Designing a minibinder against the flagellar assembly factor FliW from Paludibaculum

Target sequence: MQAIQTAYFGEVSFPEASVIRFERGLPGFEHETAFVSISREDCAPLIFLQSLATPKLCFVTMSVLPLCAGYQIDMQPDELSALRLPADCKPGIGSEFACLAIISVGEDGPPTANLMAPLVIHVPGSRAVQIIQADPAYQLRHPIGGPACS

Starting binder sequence: MITSIELINDDGVYIIILIDEENDETITLEYDTKEEYKEGIRYLREEADDISDILKLALYLYEVFYLN

In silico complex, binder last:
Amino acid sequence: MQAIQTAYFGEVSFPEASVIRFERGLPGFEHETAFVSISREDCAPLIFLQSLATPKLCFVTMSVLPLCAGYQIDMQPDELSALRLPADCKPGIGSEFACLAIISVGEDGPPTANLMAPLVIHVPGSRAVQIIQADPAYQLRHPIGGPACS
Amino acid sequence: MITSIELINDDGVYIIILIDEENDETITLEYDTKEEYKEGIRYLREEADDISDILKLALYLYEVFYLN
Repeated sequence: MQAIQTAYFGEVSFPEASVIRFERGLPGFEHETAFVSISREDCAPLIFLQSLATPKLCFVTMSVLPLCAGYQIDMQPDELSALRLPADCKPGIGSEFACLAIISVGEDGPPTANLMAPLVIHVPGSRAVQIIQADPAYQLRHPIGGPACS
Repeated sequence: MITSIELINDDGVYIIILIDEENDETITLEYDTKEEYKEGIRYLREEADDISDILKLALYLYEVFYLN
């Protein structure tokens, strides 16, 4: 069991095996390679990805599926390589792959979800990568509470 | 400061429970109609000062995905 301090949740304890590794980092956060997920029943459906290194860095996310039930992961070979998976792997959302959209709250309008660049977690390997989807239906700032993406 | 919110919407029962775990305090808000309950949730999300931005986001998502 490890423990870290967090800005929003105080001290959080977790087993080392539960650490999610972004081995290539995230765009804009290239040195942030280790996160833990935090869930609370009163904050459903939110999933918080808390940096192990940086107490104030926490991504607010949720599964893409409530936002877009037909959401399909389409990973490029370099994105699969970031998960240490073969280039011919066909990831599907389920028990082995989670697909999370980062949520943003701005001054104007509803909260938005980044459906264009979701975080894909390979659960058995505890590795994640931010991917880029080519389908124009997957919006960078998808309004939450607006029309569902099919 | 409110640290937890319980939302009850079951068979005409409309209750919001606001919990301050650090001070062991609880506020129970009961509403007569679903419309008043929705307005209460909106007020907490938009106007309340003692509720964190994370809990306010969670209230918004509750309205979107669970309350209809």

All structures and changes in binding described here are computed predictions, not measurements.

Trial 1. What L57T, V64Q and F65M do together, basically, is reduce predicted binding. All sit on the binder's second helix, where Leu57 packs against target Leu46, Ile103, Val105 and Pro111, Val64 against Gly145, and Phe65 against Met62, Pro66, Leu67 and Ile144. The variant cannot be placed reliably, but polar side chains and a lost ring plausibly suit this greasy surface poorly. The starting design remains the template, meaning the best design so far.

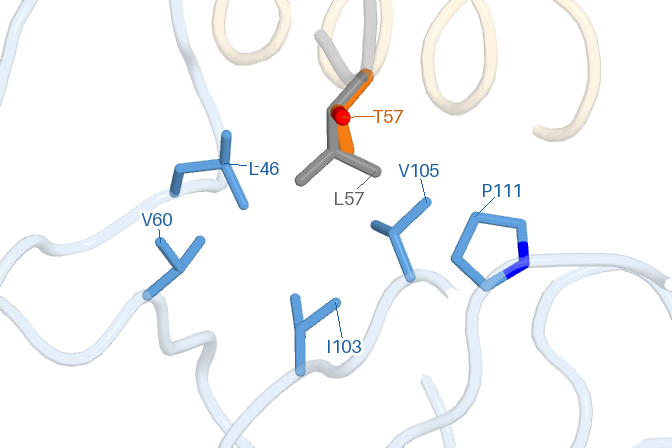
L57T near target Leu46, Val60, Ile103, Val105 and Pro111, with the variant laid onto the earlier pose, the old side chain gray, the new one orange and target residues blue. Dashes in these pictures mark polar contacts in a single prediction; the text follows the consensus of the predictions, so the two can differ.

Trial 2. The S4K variant's affinity for the target is estimated to be close to the template's. On the binder's first strand, Ser4 hydrogen-bonds to target Asp42, whereas lysine rests against that residue without forming a salt bridge. The exchange seems even, and the template stays.

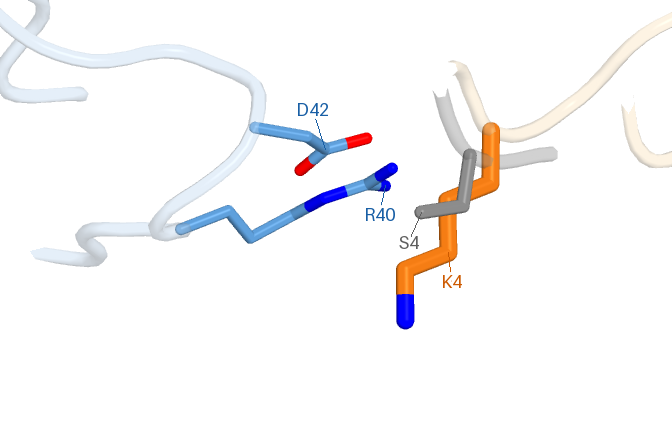
S4K beside target Arg40 and Asp42.

Trial 3. Following L61F, predicted affinity increases relative to the template. Binder Leu61, on the second helix, touches target Pro45, Leu46 and Ile144. Phenylalanine keeps these and also reaches Met62, Ile103 and Pro111, so the broad ring probably fills this hydrophobic pocket more completely. Nearby, binder Val64, Phe65 and Tyr66 gain packing on target Ile144, Pro45 and Ala44, respectively. This variant becomes the template.

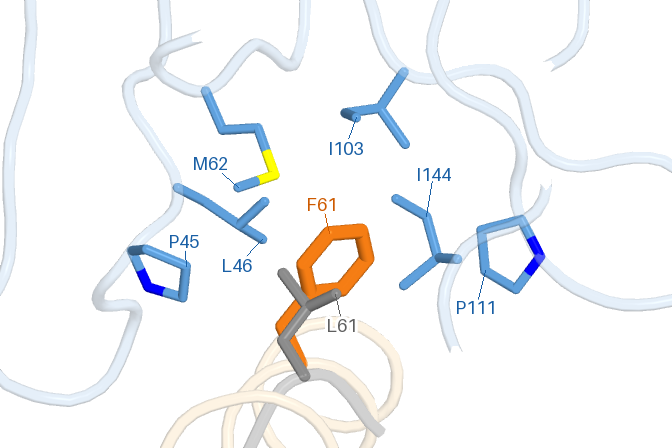
L61F among target Pro45, Leu46, Met62, Ile103, Pro111 and Ile144.

Trial 4. The thing to know about L57M, Y60M and F65E is that together they are predicted to weaken the interaction greatly. In the template, binder Tyr60 lies against target Pro111 and Ile144 and hydrogen-bonds to the Ile144 backbone, while binder Leu57 and Phe65 cover nonpolar patches. No dependable pose emerges. Methionine lacks tyrosine's ring and hydroxyl, and glutamate brings a charge to an oily site, so there are several possible causes. The swaps are dropped.

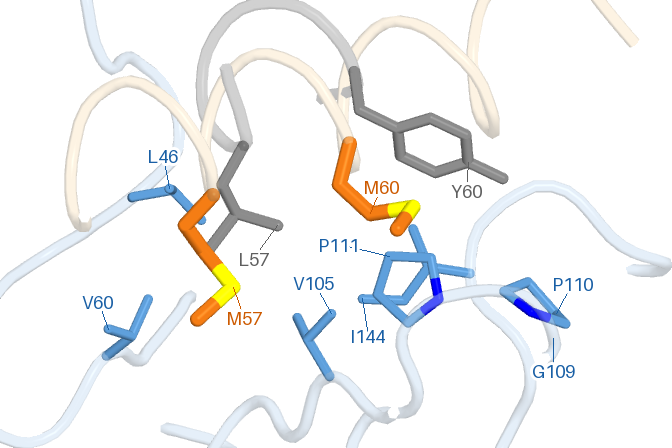
L57M and Y60M near target Leu46, Val60, Val105, Pro110, Pro111 and Ile144.

Trial 5. What S4A, V13K and F61L do, basically, is cut predicted binding sharply. Alanine lacks the hydroxyl that binder Ser4 offers target Asp42, and leucine undoes the pocket filling of trial 3. Binder Val13, on the second strand, has no steady hold on the target. With the variant's placement uncertain, the loss cannot be apportioned. The template stands.

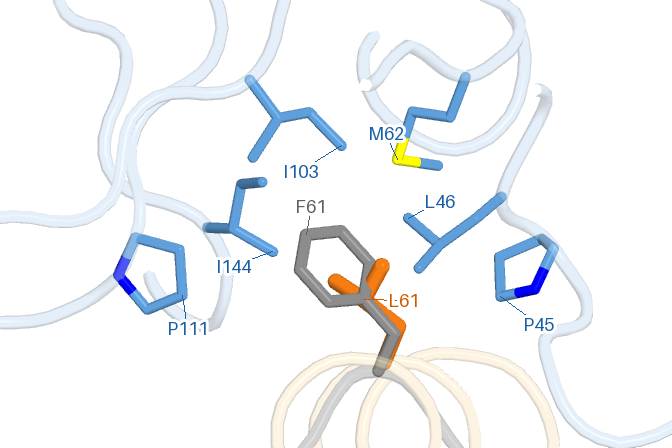
F61L with target Pro45, Leu46, Met62, Ile103, Pro111 and Ile144.

Trial 6. With L7K, R45Y and V64I, affinity is estimated to be far higher than the template's. Binder Leu7, on the first strand, has no regular partner, but Lys7 hydrogen-bonds to the backbone of target Asp42. Binder Ile64 offers more nonpolar surface than valine to the same target residues, Ile144 and Gly145. Binder position 45, on the first helix, makes no lasting contact either way.

Elsewhere, binder Ile54 gains target Phe9, while binder Ser4 and Tyr60 lose their hydrogen bonds and Leu57 leaves target Pro111. These mixed changes do not fully explain so large a gain, and no swap can be singled out. All three enter the template.

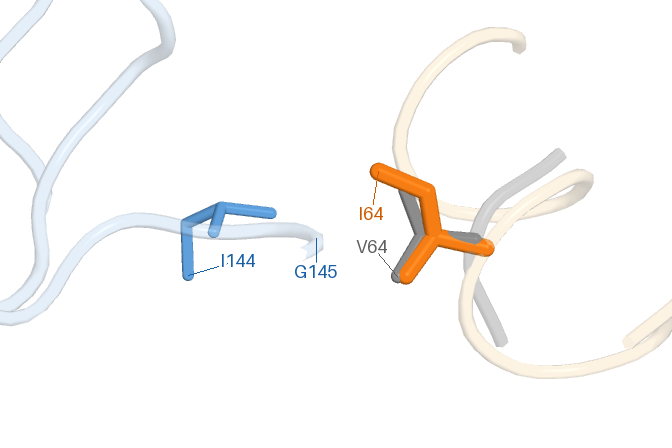
V64I beside target Ile144 and Gly145.

Trial 7. Following A58S, F61L and I64A, predicted affinity decreases steeply. Binder Ser58 touches target Cys43 just as alanine does. Binder Leu61, however, loses target Met62, Ile103 and Pro111, and Ala64 leaves Ile144 and only grazes Gly145. The hydrogen bonds of binder Ser4 and Tyr60 return, but apparently cannot compensate for thinner hydrophobic packing. The template is kept.

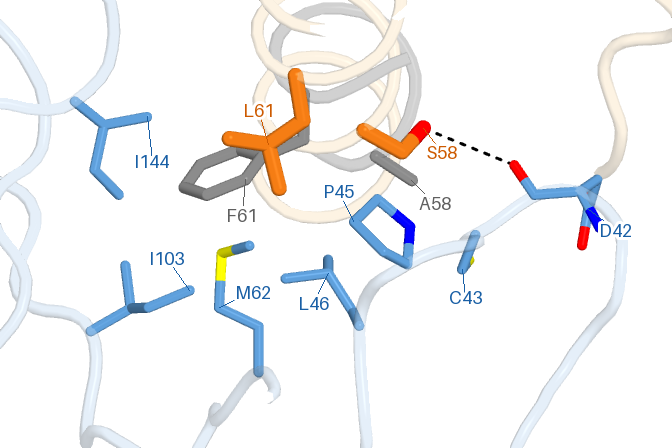
F61L and A58S near target Asp42, Cys43, Pro45, Leu46, Met62, Ile103 and Ile144.

Trial 8. The thing to know about F61L alone is that it weakens the predicted interaction. Leucine again misses target Met62, Ile103 and Pro111, and binder Ile54 slips off target Tyr8 and Phe9. This isolates the value of the ring. The loss is smaller than in trial 7, suggesting that A58S, I64A or both add a cost there. The template keeps Phe61.

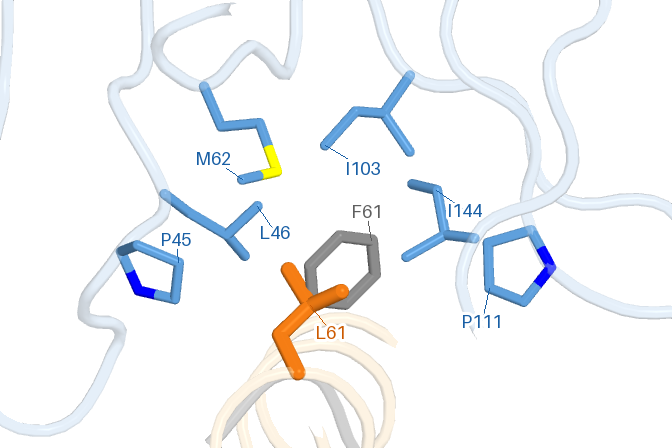
F61L among target Pro45, Leu46, Met62, Ile103, Pro111 and Ile144.

Trial 9. What S4K, E47N and A48G do, basically, is leave predicted binding as it was. Binder position 4 only brushes target Arg40 and Asp42, whether serine or lysine. Binder positions 47, on the first helix, and 48, in the following loop, make no steady contact before or after. The interface scarcely changes, and the template stays.

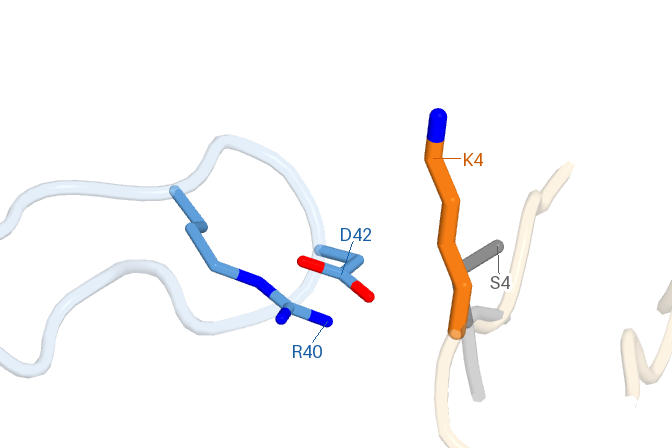
S4K near target Arg40 and Asp42.

Trial 10. The I5V, L55F and F61Y variant's affinity is estimated to be far lower than the template's. The pose shifts, and the backbone hydrogen bonds from binder positions 3 and 5 to target Arg40 and Asp42 disappear. Binder Phe55 meets target Tyr8, whereas leucine skims Arg40, Asp42 and Cys43. Binder Tyr61 loses target Ile103 and Pro111, perhaps because its hydroxyl suits a nonpolar pocket poorly. A new salt bridge from binder Lys7 to target Asp42 does not rescue the variant, which is set aside.

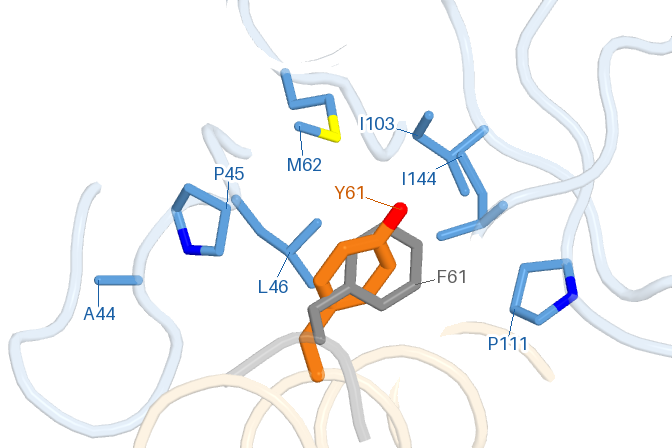
F61Y with target Ala44, Pro45, Leu46, Met62, Ile103, Pro111 and Ile144.

Trial 11. Following S4K, A48G and L55Q, predicted affinity increases over the template's. On the second helix, binder Gln55 hydrogen-bonds to target Asp42, which leucine only skims. Binder Lys4 now rests on Asp42 too, and binder Glu21, in a loop, forms a salt bridge with target Arg40. Binder Gly48 makes no steady contact. Since S4K and A48G also appear in the neutral trial 9, a polar partner for the aspartate at position 55 is the likeliest explanation, though L55Q is never tested alone. All three swaps join the template.

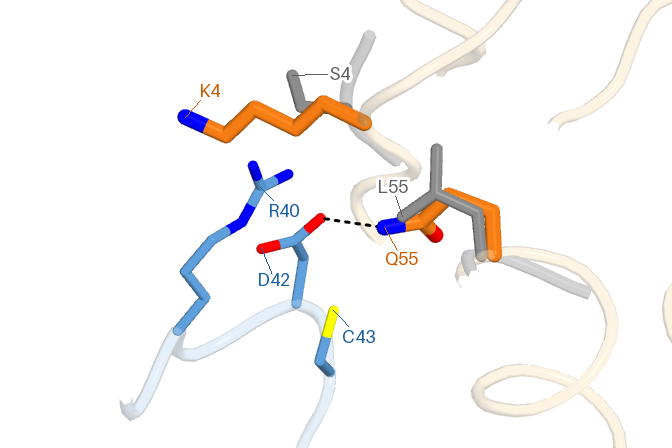
L55Q and S4K beside target Arg40, Asp42 and Cys43.

Trial 12. The thing to know about L57F, F61W and F65W is that together they severely weaken the predicted interaction. These binder positions follow one face of the second helix, covering target residues that include Leu46, Met62 and Val105. Each swap adds bulk, and the modelling finds no trustworthy pose. Crowding is a reasonable inference, although any of the swaps could be responsible. The template is unchanged.

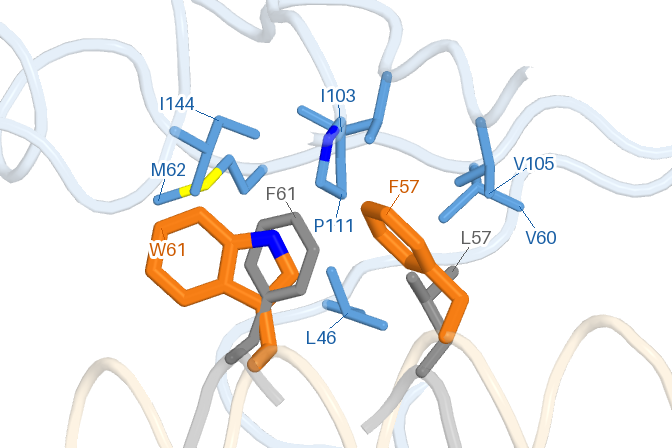
F61W and L57F near target Leu46, Val60, Met62, Ile103, Val105, Pro111 and Ile144.

Trial 13. What T3Y does, basically, is reduce predicted binding by a wide margin. Binder Thr3 hydrogen-bonds through its backbone to target Arg40, while Tyr3 has no stable contact. Binder Lys4 and Ile5 also lose target Asp42, and the salt bridge from binder Glu21 breaks. Tyrosine has the same backbone atoms, so its bulky side chain probably disturbs how the whole strand lies against the target. The template retains Thr3.

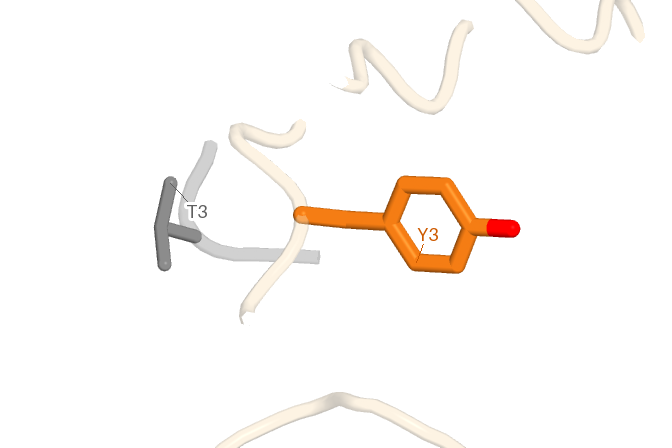
T3Y, with the old binder laid onto the new pose and no target residue close enough to be drawn.

Trial 14. For I54N, F61L and F65M, affinity is estimated to be much lower than the template's. Binder Ile54 nestles against target Tyr8, Phe9 and Phe48, but polar asparagine keeps only Phe48. Binder Leu61 gives up target Ile103 and Pro111, and Met65 gives up Leu67. Packing thins at both ends of the helix and in its middle, which probably accounts for the size of the loss. None of the swaps is kept.

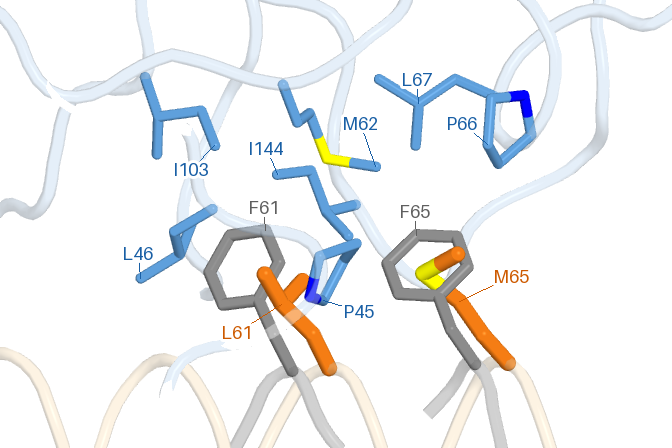
F61L and F65M with target Pro45, Leu46, Met62, Pro66, Leu67, Ile103 and Ile144.

Trial 15. Following K4R, L57I and F61Y, predicted affinity falls far below the template's. Binder Arg4 still touches target Asp42, and binder Ile57 still touches Leu46 and Val105. Binder Tyr61, though, holds only target Pro45 and Met62, and binder Ile64 loses target Ile144 and Gly145. As in trial 10, the hydroxyl is a suspect, but it again arrives with other changes. The template stays.

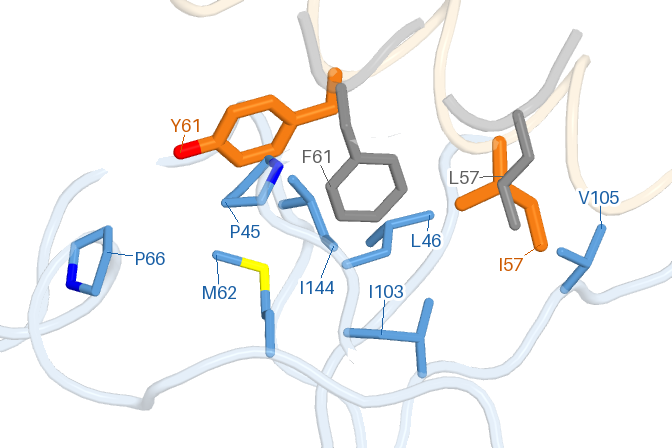
F61Y and L57I near target Pro45, Leu46, Met62, Pro66, Ile103, Val105 and Ile144.

Trial 16. The thing to know about K4R, K7R and I54V is that they weaken the predicted interaction. Binder Arg4 only brushes target Arg40 and Asp42, while binder Arg7 preserves the hydrogen bond to the Asp42 backbone and adds packing there. Binder Val54 meets the same aromatic residues as isoleucine, perhaps less snugly. The contacts offer no clear explanation, and the template is retained.

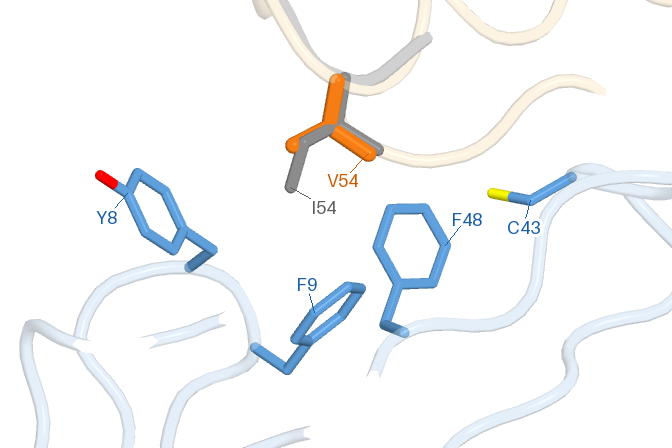
I54V among target Tyr8, Phe9, Cys43 and Phe48.

Trial 17. What K4G, Q55P and Y60M do, basically, is lower predicted binding drastically. Binder positions 4 and 55 both let go of target Asp42, and binder Met60 abandons target Pro111 and Ile144. The backbone hydrogen bonds of binder Thr3 and Ile5 and the Glu21 salt bridge also vanish. Glycine can loosen a strand and proline can distort a helix, so the damage may extend to the binder's shape. These swaps are discarded.

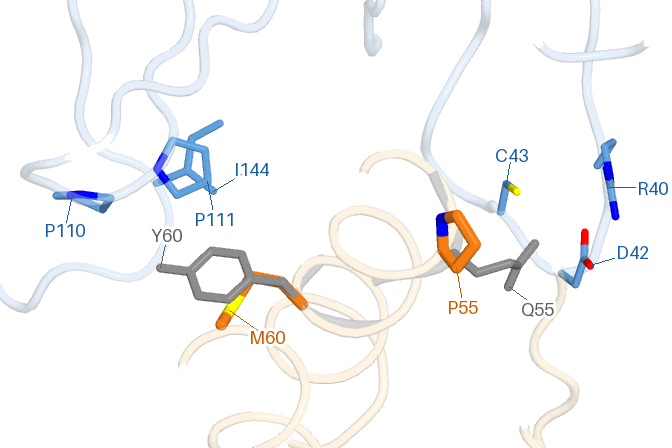
Y60M and Q55P near target Arg40, Asp42, Cys43, Pro110, Pro111 and Ile144.

Trial 18. The F61I variant's affinity is estimated to be lower than the template's. Binder Ile61 reaches only target Pro45 and Ile144. Binder Leu57 picks up target Ile103 and Pro111, and binder Tyr60 regains its hydrogen bond, but neither appears to make up the difference. Like leucine, isoleucine seems too small for the pocket. The template keeps Phe61.

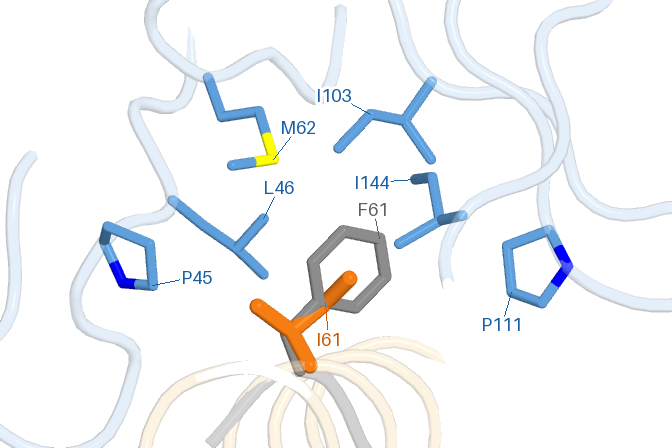
F61I among target Pro45, Leu46, Met62, Ile103, Pro111 and Ile144.

The best design overall is the template from trial 11, carrying S4K, L7K, R45Y, A48G, L55Q, L61F and V64I. It is predicted to bind far better than the starting design, with a confidently modelled interface.

Final binder sequence: MITKIEKINDDGVYIIILIDEENDETITLEYDTKEEYKEGIRYLYEEGDDISDIQKLALYFYEIFYLN

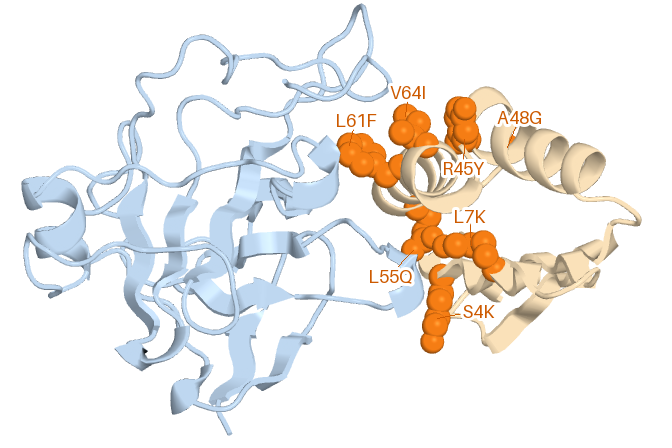
The whole final complex, with the target pale blue, the binder pale orange and side chains that differ from the start shown as orange spheres.

The predictions favor a binder whose second helix presents a closely fitted hydrophobic face. The best-supported choice is Phe61, in the pocket formed by target Pro45, Leu46, Met62, Ile103, Pro111 and Ile144. Around it, the favored binder has Ile54 against the target's aromatic cluster, Leu57 against Leu46 and Val105, a small Ala58 against Cys43, Tyr60 against Pro111 and Ile144, Ile64 against Ile144 and Gly145, and Phe65 against Pro45, Met62, Pro66 and Leu67. Evidence for these surrounding positions comes from combined swaps and is less certain.

At target Arg40 and Asp42, the predictions favor polar partners: backbone hydrogen bonds from binder Thr3 and Ile5, side chains able to donate hydrogen bonds such as Lys7 and Gln55, and an acidic Glu21 for the arginine. Binder position 4 tolerates serine or lysine.

The predictions disfavor leucine or isoleucine at binder position 61 and tyrosine at position 3. More tentatively, they argue against tyrosine at 61, polar or charged side chains on the hydrophobic face, enlarging several of its residues at once, and glycine or proline in the strand and helix that meet the target.